The target was a CheY family response regulator of the chemotaxis signal relay system, from Gammaproteobacteria.

Target sequence: MKKRILLVEDNLATQSQLIEILQALGYSPATANDGLGGLNLALNKRFDLIITDHKMPLMDGLVLARNLREDSFYKNVPIVLLTTDDYSLVAARAEKLNINTVLAKPLNKGDLAAALNDYAEQDIA

Starting nanobody sequence: EVQLVESGGGVVQPGGSLRLSCVASRISIRFRMMAWYRQTPGNQRDWLATITSRGSAIYADSVKGRFTVSRDNAKNTVYLQMNSLRPEDTALYYCRDSSSNYWGQGTLVTVSS

Co-folded model of the target and the binder:
């Protein structure tokens, strides 16, 4: 079964790099350039995994996750948060929002592959 | 101050084994993605393996089947078991907290006959 991934990233160069990594891993992600666009896509289509940048204009990744967790479908959908902040600075909010993985930038393909593989064998409950 | 401290490096003959340790202080590794990298002089750090907070692992092709990453959250420690070592495995080995981009100082592994 092919996972449907939503990638929310406001930097177009970074977005293109992440798309290439995801495609090399066998995924074809849908993309959004900001949190509001990401939320709109998620509510109009169903995704099995969300990858979001933390810091974005208007709606950041934590606010996006909070809105998603209010929707019954996304209550347990895995969210991967990409951040430049120390994990300890976001840990309490990420845990409260059931954010499953935090990865620091700059990203490595191996780290992203590991995060995705961890969710590949899990059913969405 | 957060520190990751690698140890267990040394000199070993081809075909030998070493076990590296990475002990974290001032942070808990329990919910963090942890990784091993290595670096030879004049080159960038090469990714070797990542272990997730749930204990699953992904390896670079160059080390798959020879290296095993593991974690002991109670000891706040990540391990790299290196078997069937080759001269090209000679490098400075680094531990990384991939959830926060912290790096250790490295431990040197030399594989020579």
């Amino acid at each position: 079964m092919k996972k449907r991934i939503l990638l929310v990233e406001d930097n177009l160069a970074t977005q293109s790099q992440l798309i290439e990594i995801l495609q090399a891993l066998g995924y074809s992600p849908a993309t959004a350039n900001d949190g509001l666009g990401g939320l709109n896509l998620a509510l109009n289509k169903r995704f099995d995994l969300i990858i979001t940048d933390h810091k974005m204009p208007l709606m950041d990744g934590l606010v996006l996750a909070r809105n998603l967790r209010e929707d019954s479908f996304y209550k347990n959908v895995p969210i991967v948060l990409l951040t430049t902040d120390d994990y300890s600075l976001v840990a309490a909010r990420a845990e409260k929002l059931n954010i499953n993985t935090v990865l620091a930038k700059p990203l490595n393909k191996g780290d992203l592959a590991a995060a995705l593989n961890d969710y590949a064998e899990q059913d969405i409950a | 101050e957060v520190q990751l401290v690698e140890s267990g490096g040394g000199v070993v003959q081809p075909g030998g084994s070493l076990r590296l340790s990475c002990v974290a202080s001032r942070i808990s590794i329990r919910f963090r993605m942890m990784a091993w990298y290595r670096q030879t002089p004049g080159n960038q750090r090469d990714w070797l393996a990542t272990i997730t907070s749930r204990g699953s692992a992904i390896y670079a092709d160059s080390v798959k089947g020879r290296f095993t990453v593991s974690r002991d959250n109670a000891k706040n420690t990540v391990y790299l078991q290196m078997n069937s070592l080759r001269p090209e495995d000679t490098a400075l080995y680094y531990c990384r907290d991939s959830s926060s981009n912290y790096w250790g100082q490295g431990t040197l592994v030399t594989v020579s006959s």

Nothing was measured at the bench; all structures and effects on binding were computed.

With S56G+S100D, the starting design was predicted to remain the better binder. Binder S56 had hydrogen-bonded to target D118, and binder S100 to target D86 and the backbone of Y87. The mutant could not be placed reliably. Losing a hydroxyl or putting an acid beside target D86 could each have hurt.

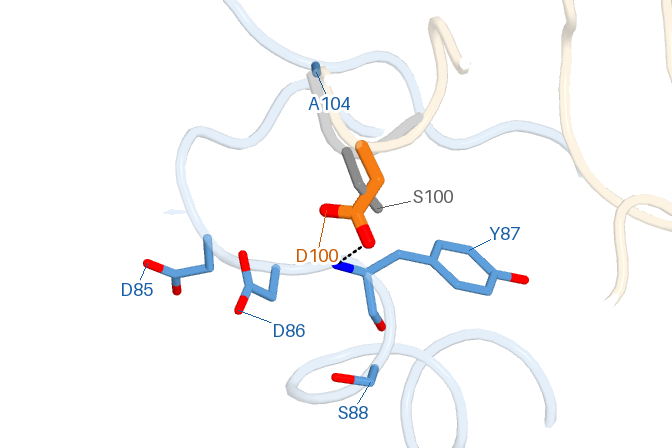
S100D near target D86 and Y87, with the old side chain gray, the new one orange and target residues blue. Each close-up shows one of several predicted models, with close polar atoms joined by dashes; some don't hold up in repeat predictions, and the text doesn't count them.

According to the prediction, M33I+S98Y bound far worse than the starting design. Binder M33 had rested against target T101, L103, A114 and A115, while binder S98 had paired backbones with target A104 and hydrogen-bonded to D111. No convincing binding mode emerged. The bulky tyrosine may have crowded the site, though neither substitution was tried alone.

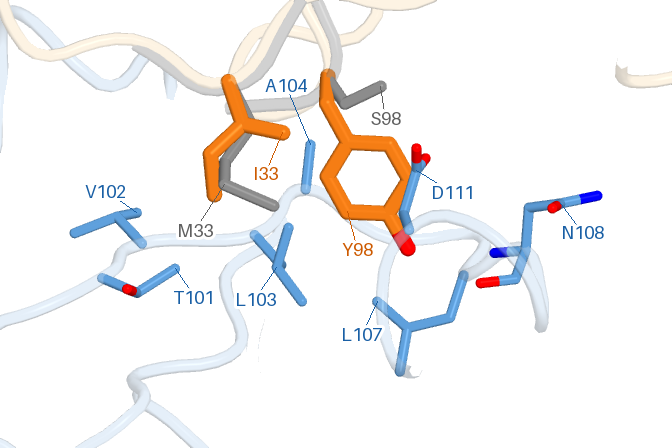
M33I+S98Y laid onto the earlier pose, near target L103, A104 and D111.

The takeaway for R32N was that predicted binding improved. The arginine had leaned against target Y87, whereas the asparagine hydrogen-bonded to it, suggesting that a short amide suited this tyrosine better. Binder N101 also gained contact with target A104, although binder S99 lost touch with target Y87. This mutant became the best design so far.

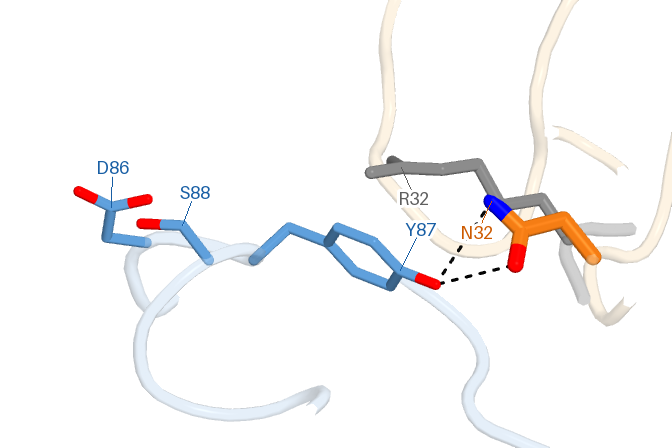
R32N beside target D86, Y87 and S88.

With M33L+I58A added, the best design so far was outperformed in the model, and both substitutions were kept. Binder L33 retained target L103 and A115 but traded T101 and A114 for D111. Binder A58 still touched target A114 and released N117, while binder S56 settled against target N117 and D118. The hydrophobic side chains may have fitted better, but their contributions could not be separated.

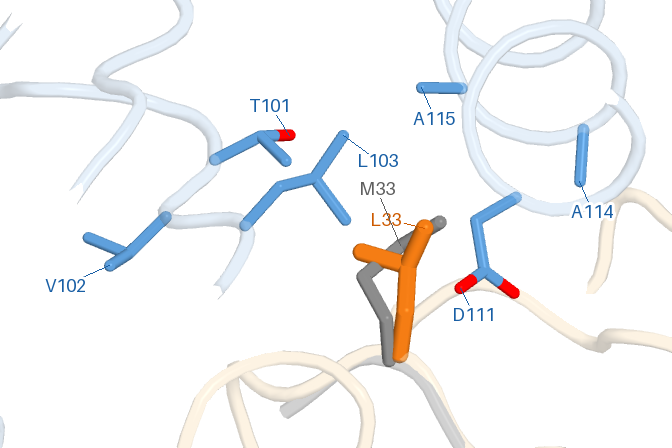
M33L among target L103, D111, A114 and A115.

R96I was predicted to bind worse than the best design so far. Binder R96 had formed a salt bridge with target D111, and isoleucine made no lasting contact. A new hydrogen bond from binder Y37 to target N108 apparently could not make up for the lost charge pair.

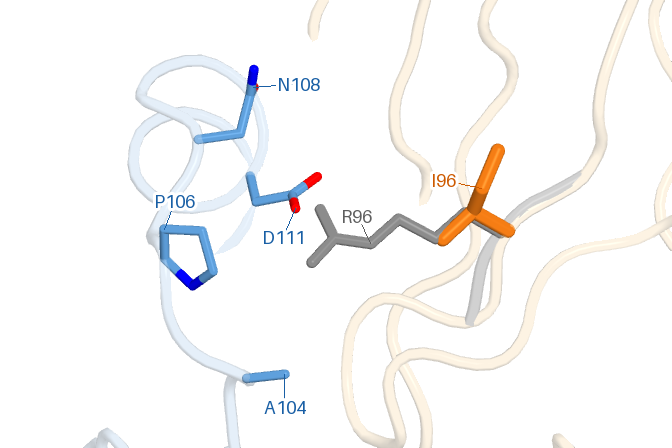
R96I near target P106, N108 and D111.

For T50V+S100A, computed binding improved, and the pair was carried forward. Binder V50 stayed against target D111 but lacked the threonine's hydrogen bond to it and contact with A114. Binder W47 now donated a hydrogen bond to target D111, perhaps replacing the hydroxyl. Binder A100 touched target Y87 as the serine had, while binder S56 and A58 lost some packing.

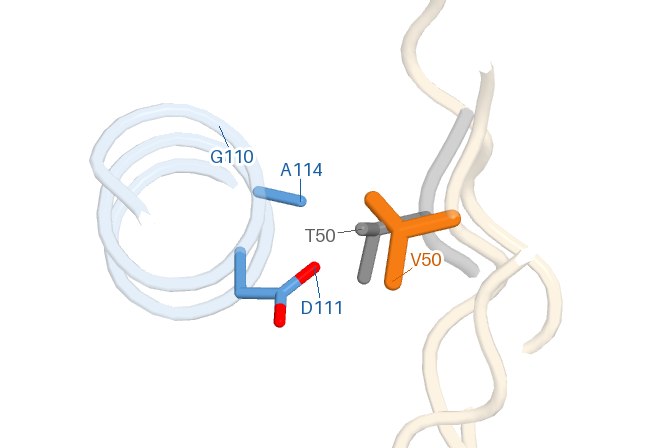
T50V beside target G110, D111 and A114.

N32R+R54L left the best design so far as the much stronger predicted binder. Binder R32 touched target Y87 without hydrogen-bonding to it. Binder L54 stayed against target D118, but the arginine's bond to that backbone and its contact with target Y119 were gone. This mutant alone could not show which loss mattered.

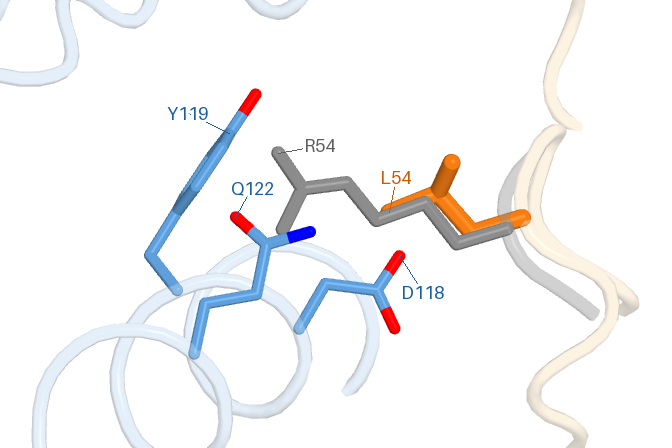
R54L near target D118, Y119 and Q122.

According to the model, R54L alone bound about as well as the best design so far, and it was not adopted. Leucine again lost the bond to the target D118 backbone and the contact with Y119, while still lying against D118. Those losses seemed tolerable, which implicated N32R in the preceding mutant.

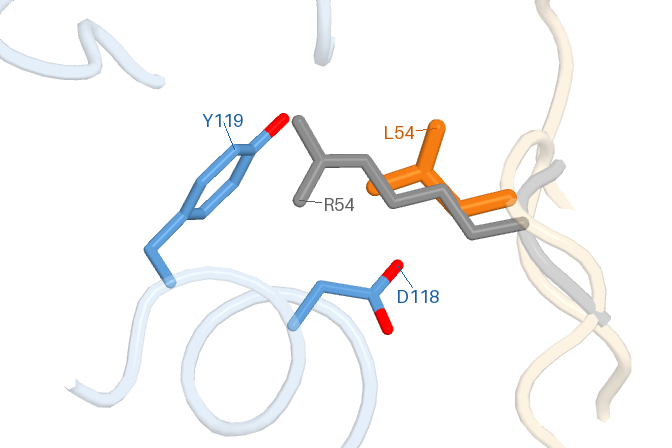
R54L beside target D118 and Y119.

The result for S56D+A100T was a sharp fall in predicted binding. Binder S56 had hydrogen-bonded to target D118 and binder A100 had touched target Y87, but the mutant gave no trustworthy complex. Repulsion between the two aspartates was a plausible cause, although the branched threonine might also have interfered.

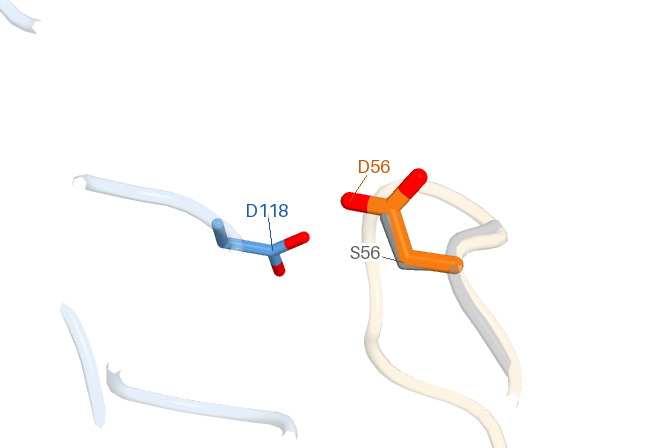
S56D superimposed on the earlier pose, next to target D118.

With N32R alone, the best design so far was expected to remain by far the better binder. The hydrogen bond to target Y87 gave way to simple contact, binder I27 lost target Y87, and binder N101 lost target A104. The long arginine therefore seemed to unsettle other contacts as well as its own.

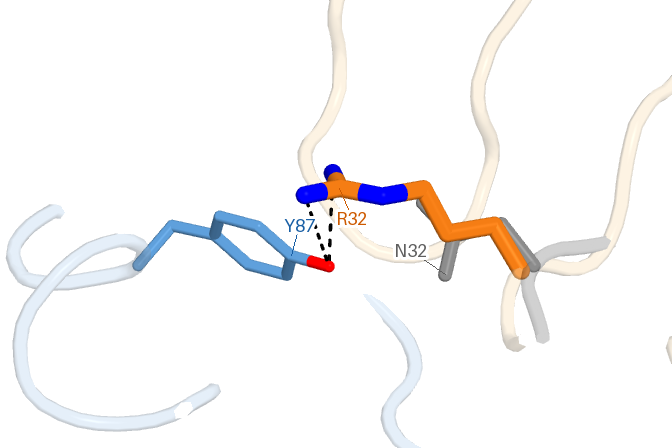
N32R beside target Y87.

In the prediction, V50I bound far worse than the best design so far. Binder V50 had sat against target D111, and the mutant had no dependable placement from which to read contacts. Since isoleucine is only one carbon larger, space here was probably tight.

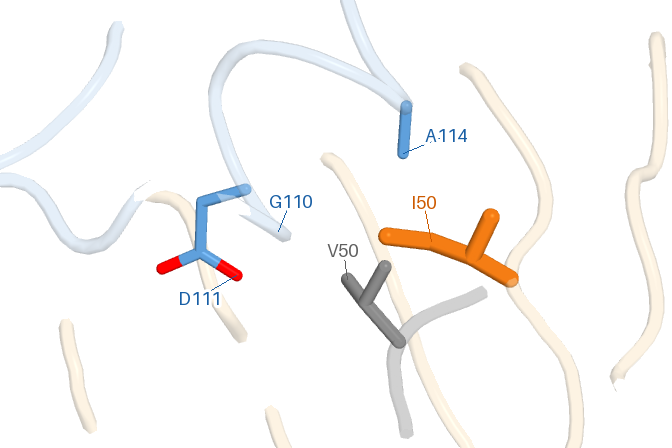
V50I near target G110, D111 and A114.

For R54L+A57T, modelled binding held roughly steady, and neither substitution was kept. Binder L54 once more retained only its packing against target D118. Binder position 57 made no persistent contact as either alanine or threonine, which likely explained its tolerance.

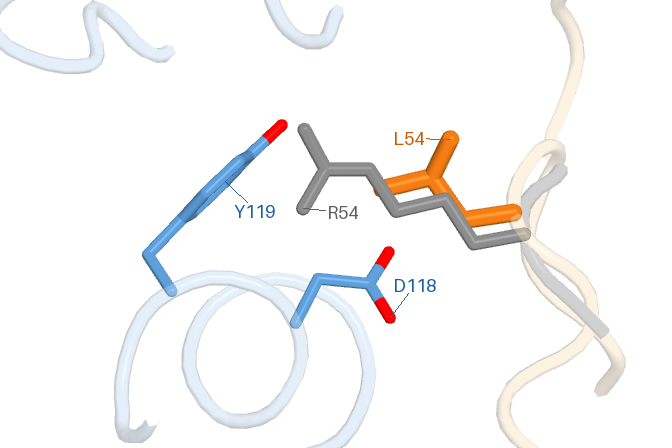
R54L with target D118 and Y119.

Against N32R+V50T, the best design so far remained much the better binder in the calculation. Binder T50 regained its hydrogen bond to target D111 and contact with A114, while binder W47 lost its bond to target D111. Binder R32 again failed to hydrogen-bond to target Y87. Because N32R alone had been so damaging, the threonine's effect was unclear.

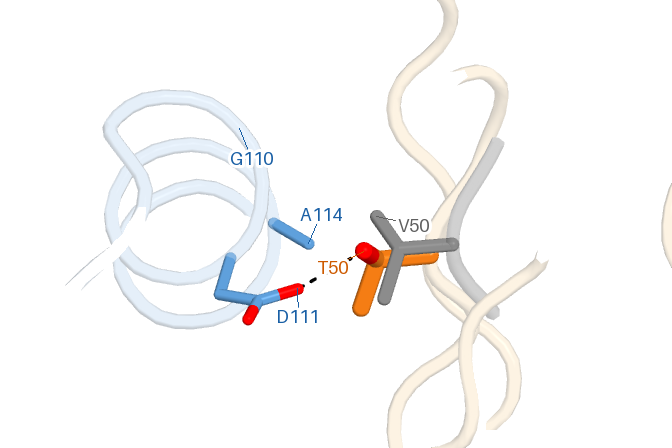
V50T beside target G110, D111 and A114.

V50F+R54H was computed to bind far worse than the best design so far. Binder V50 had contacted target D111, and binder R54 target D118 and Y119; the mutant's position was uncertain. Crowding by phenylalanine would agree with the isoleucine result, but a cost from histidine could not be excluded.

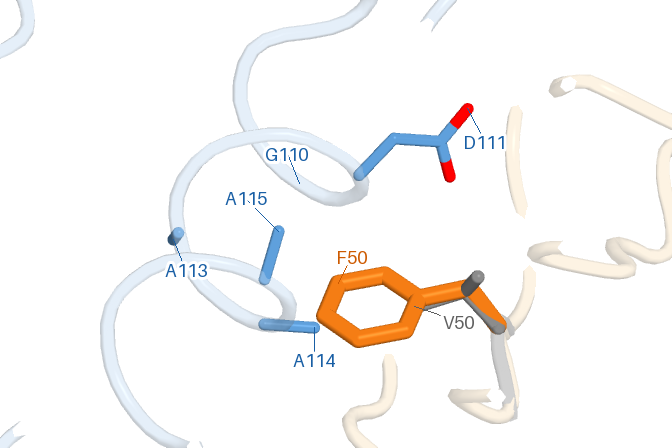
V50F overlaid on the earlier pose, among target G110, D111 and A114.

The takeaway for A100S was that predicted binding barely moved, so alanine stayed. Both side chains touched target Y87, and binder R96 gained a hydrogen bond to the target A104 backbone without evident benefit. This suggested that T50V had supplied the earlier gain from T50V+S100A.

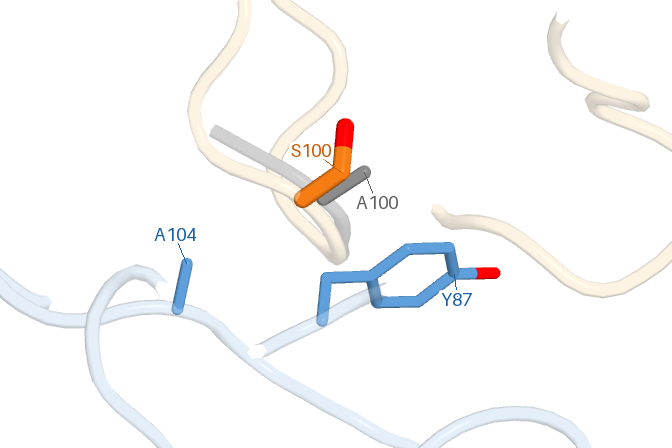
A100S near target Y87 and A104.

With F31S+N32R, the best design so far kept a wide lead in predicted binding. Binder F31 had made no stable contact, whereas S31 hydrogen-bonded to target Y87. However, binder R32 lacked the asparagine's bond to that tyrosine, and binder I27 and N101 again lost their contacts. A bond from the neighboring position apparently could not compensate.

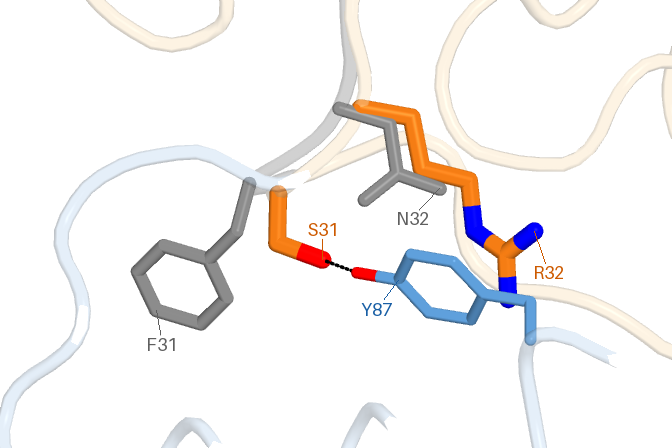
F31S+N32R beside target Y87.

According to the prediction, N32Y+A35N bound far worse than the best design so far. Binder N32 had hydrogen-bonded to target Y87, and binder A35 had only grazed target D111. No reliable arrangement was found. Both substitutions added bulk, and either might have disrupted the fit.

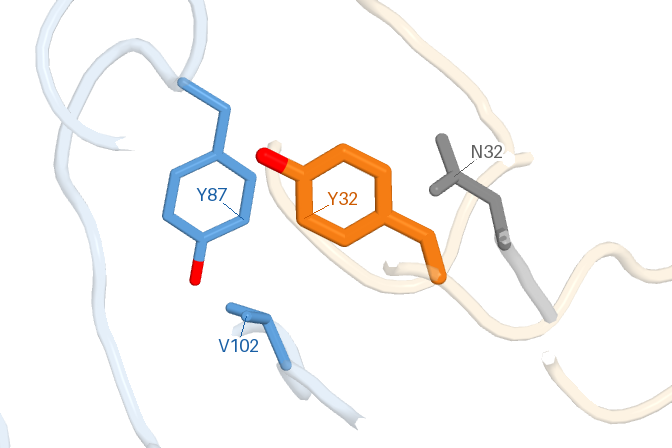
N32Y near target Y87 and V102.

For R54G, predicted binding deteriorated. Binder R54 had lain against target D118 and Y119 and bonded to the D118 backbone, whereas glycine scarcely reached D118. Since leucine had been tolerated, side-chain packing seemed to matter more than charge, though glycine's flexibility might also have contributed.

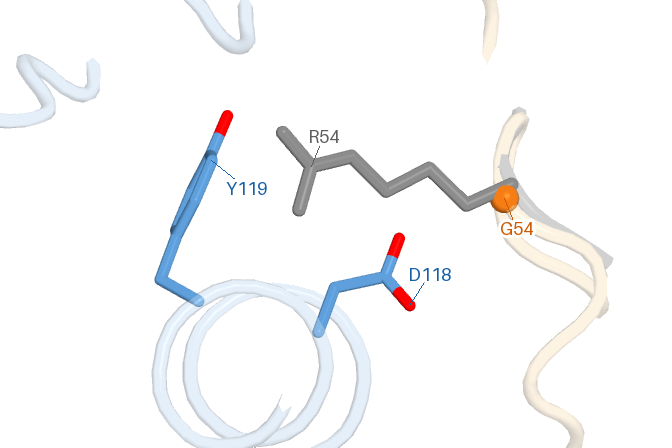
R54G beside target D118 and Y119.

The best design overall carried R32N+M33L+T50V+I58A+S100A. It was predicted to bind far better than the starting nanobody, with a confidently modelled interface.

Final sequence: EVQLVESGGGVVQPGGSLRLSCVASRISIRFNLMAWYRQTPGNQRDWLAVITSRGSAAYADSVKGRFTVSRDNAKNTVYLQMNSLRPEDTALYYCRDSSANYWGQGTLVTVSS

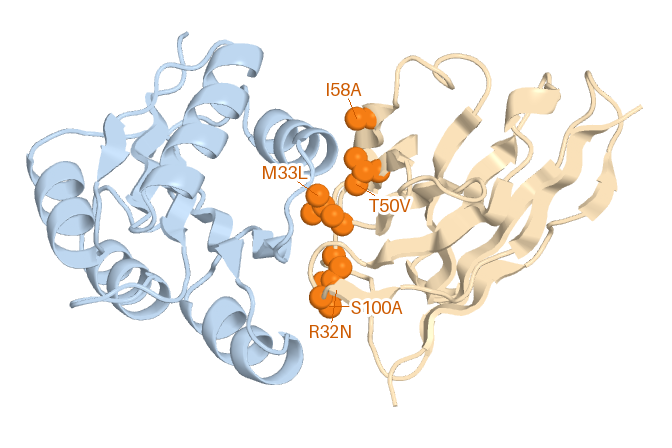
The final complex, with the target pale blue, the binder pale orange and side chains that differ from the start as orange spheres.

The predictions favored a binder that engaged target Y87, D111 and D118. At target Y87, they preferred a short hydrogen-bonding amide at binder position 32, accompanied by binder I27 and a small alanine or serine at 100. Around target D111, they favored the positive charge of binder R96, hydrogen bonds from binder W47 and S98, and a compact valine at 50. Binder L33 covered target L103, although its benefit was never separated from I58A, and binder S98 and S99 bonded to the target strand's backbone at A104 and V102. At target D118, the preferred design offered hydroxyls from binder T52 and S56, with arginine or leucine serving about equally at 54.

The binder changes that the predictions disfavored on their own were arginine at 32, the larger isoleucine at 50, glycine at 54 and replacing the salt bridge at 96 with isoleucine. Acids at 56 or 100 and aromatic rings at 32, 50 or 98 also looked worth avoiding, although that evidence came only from paired substitutions.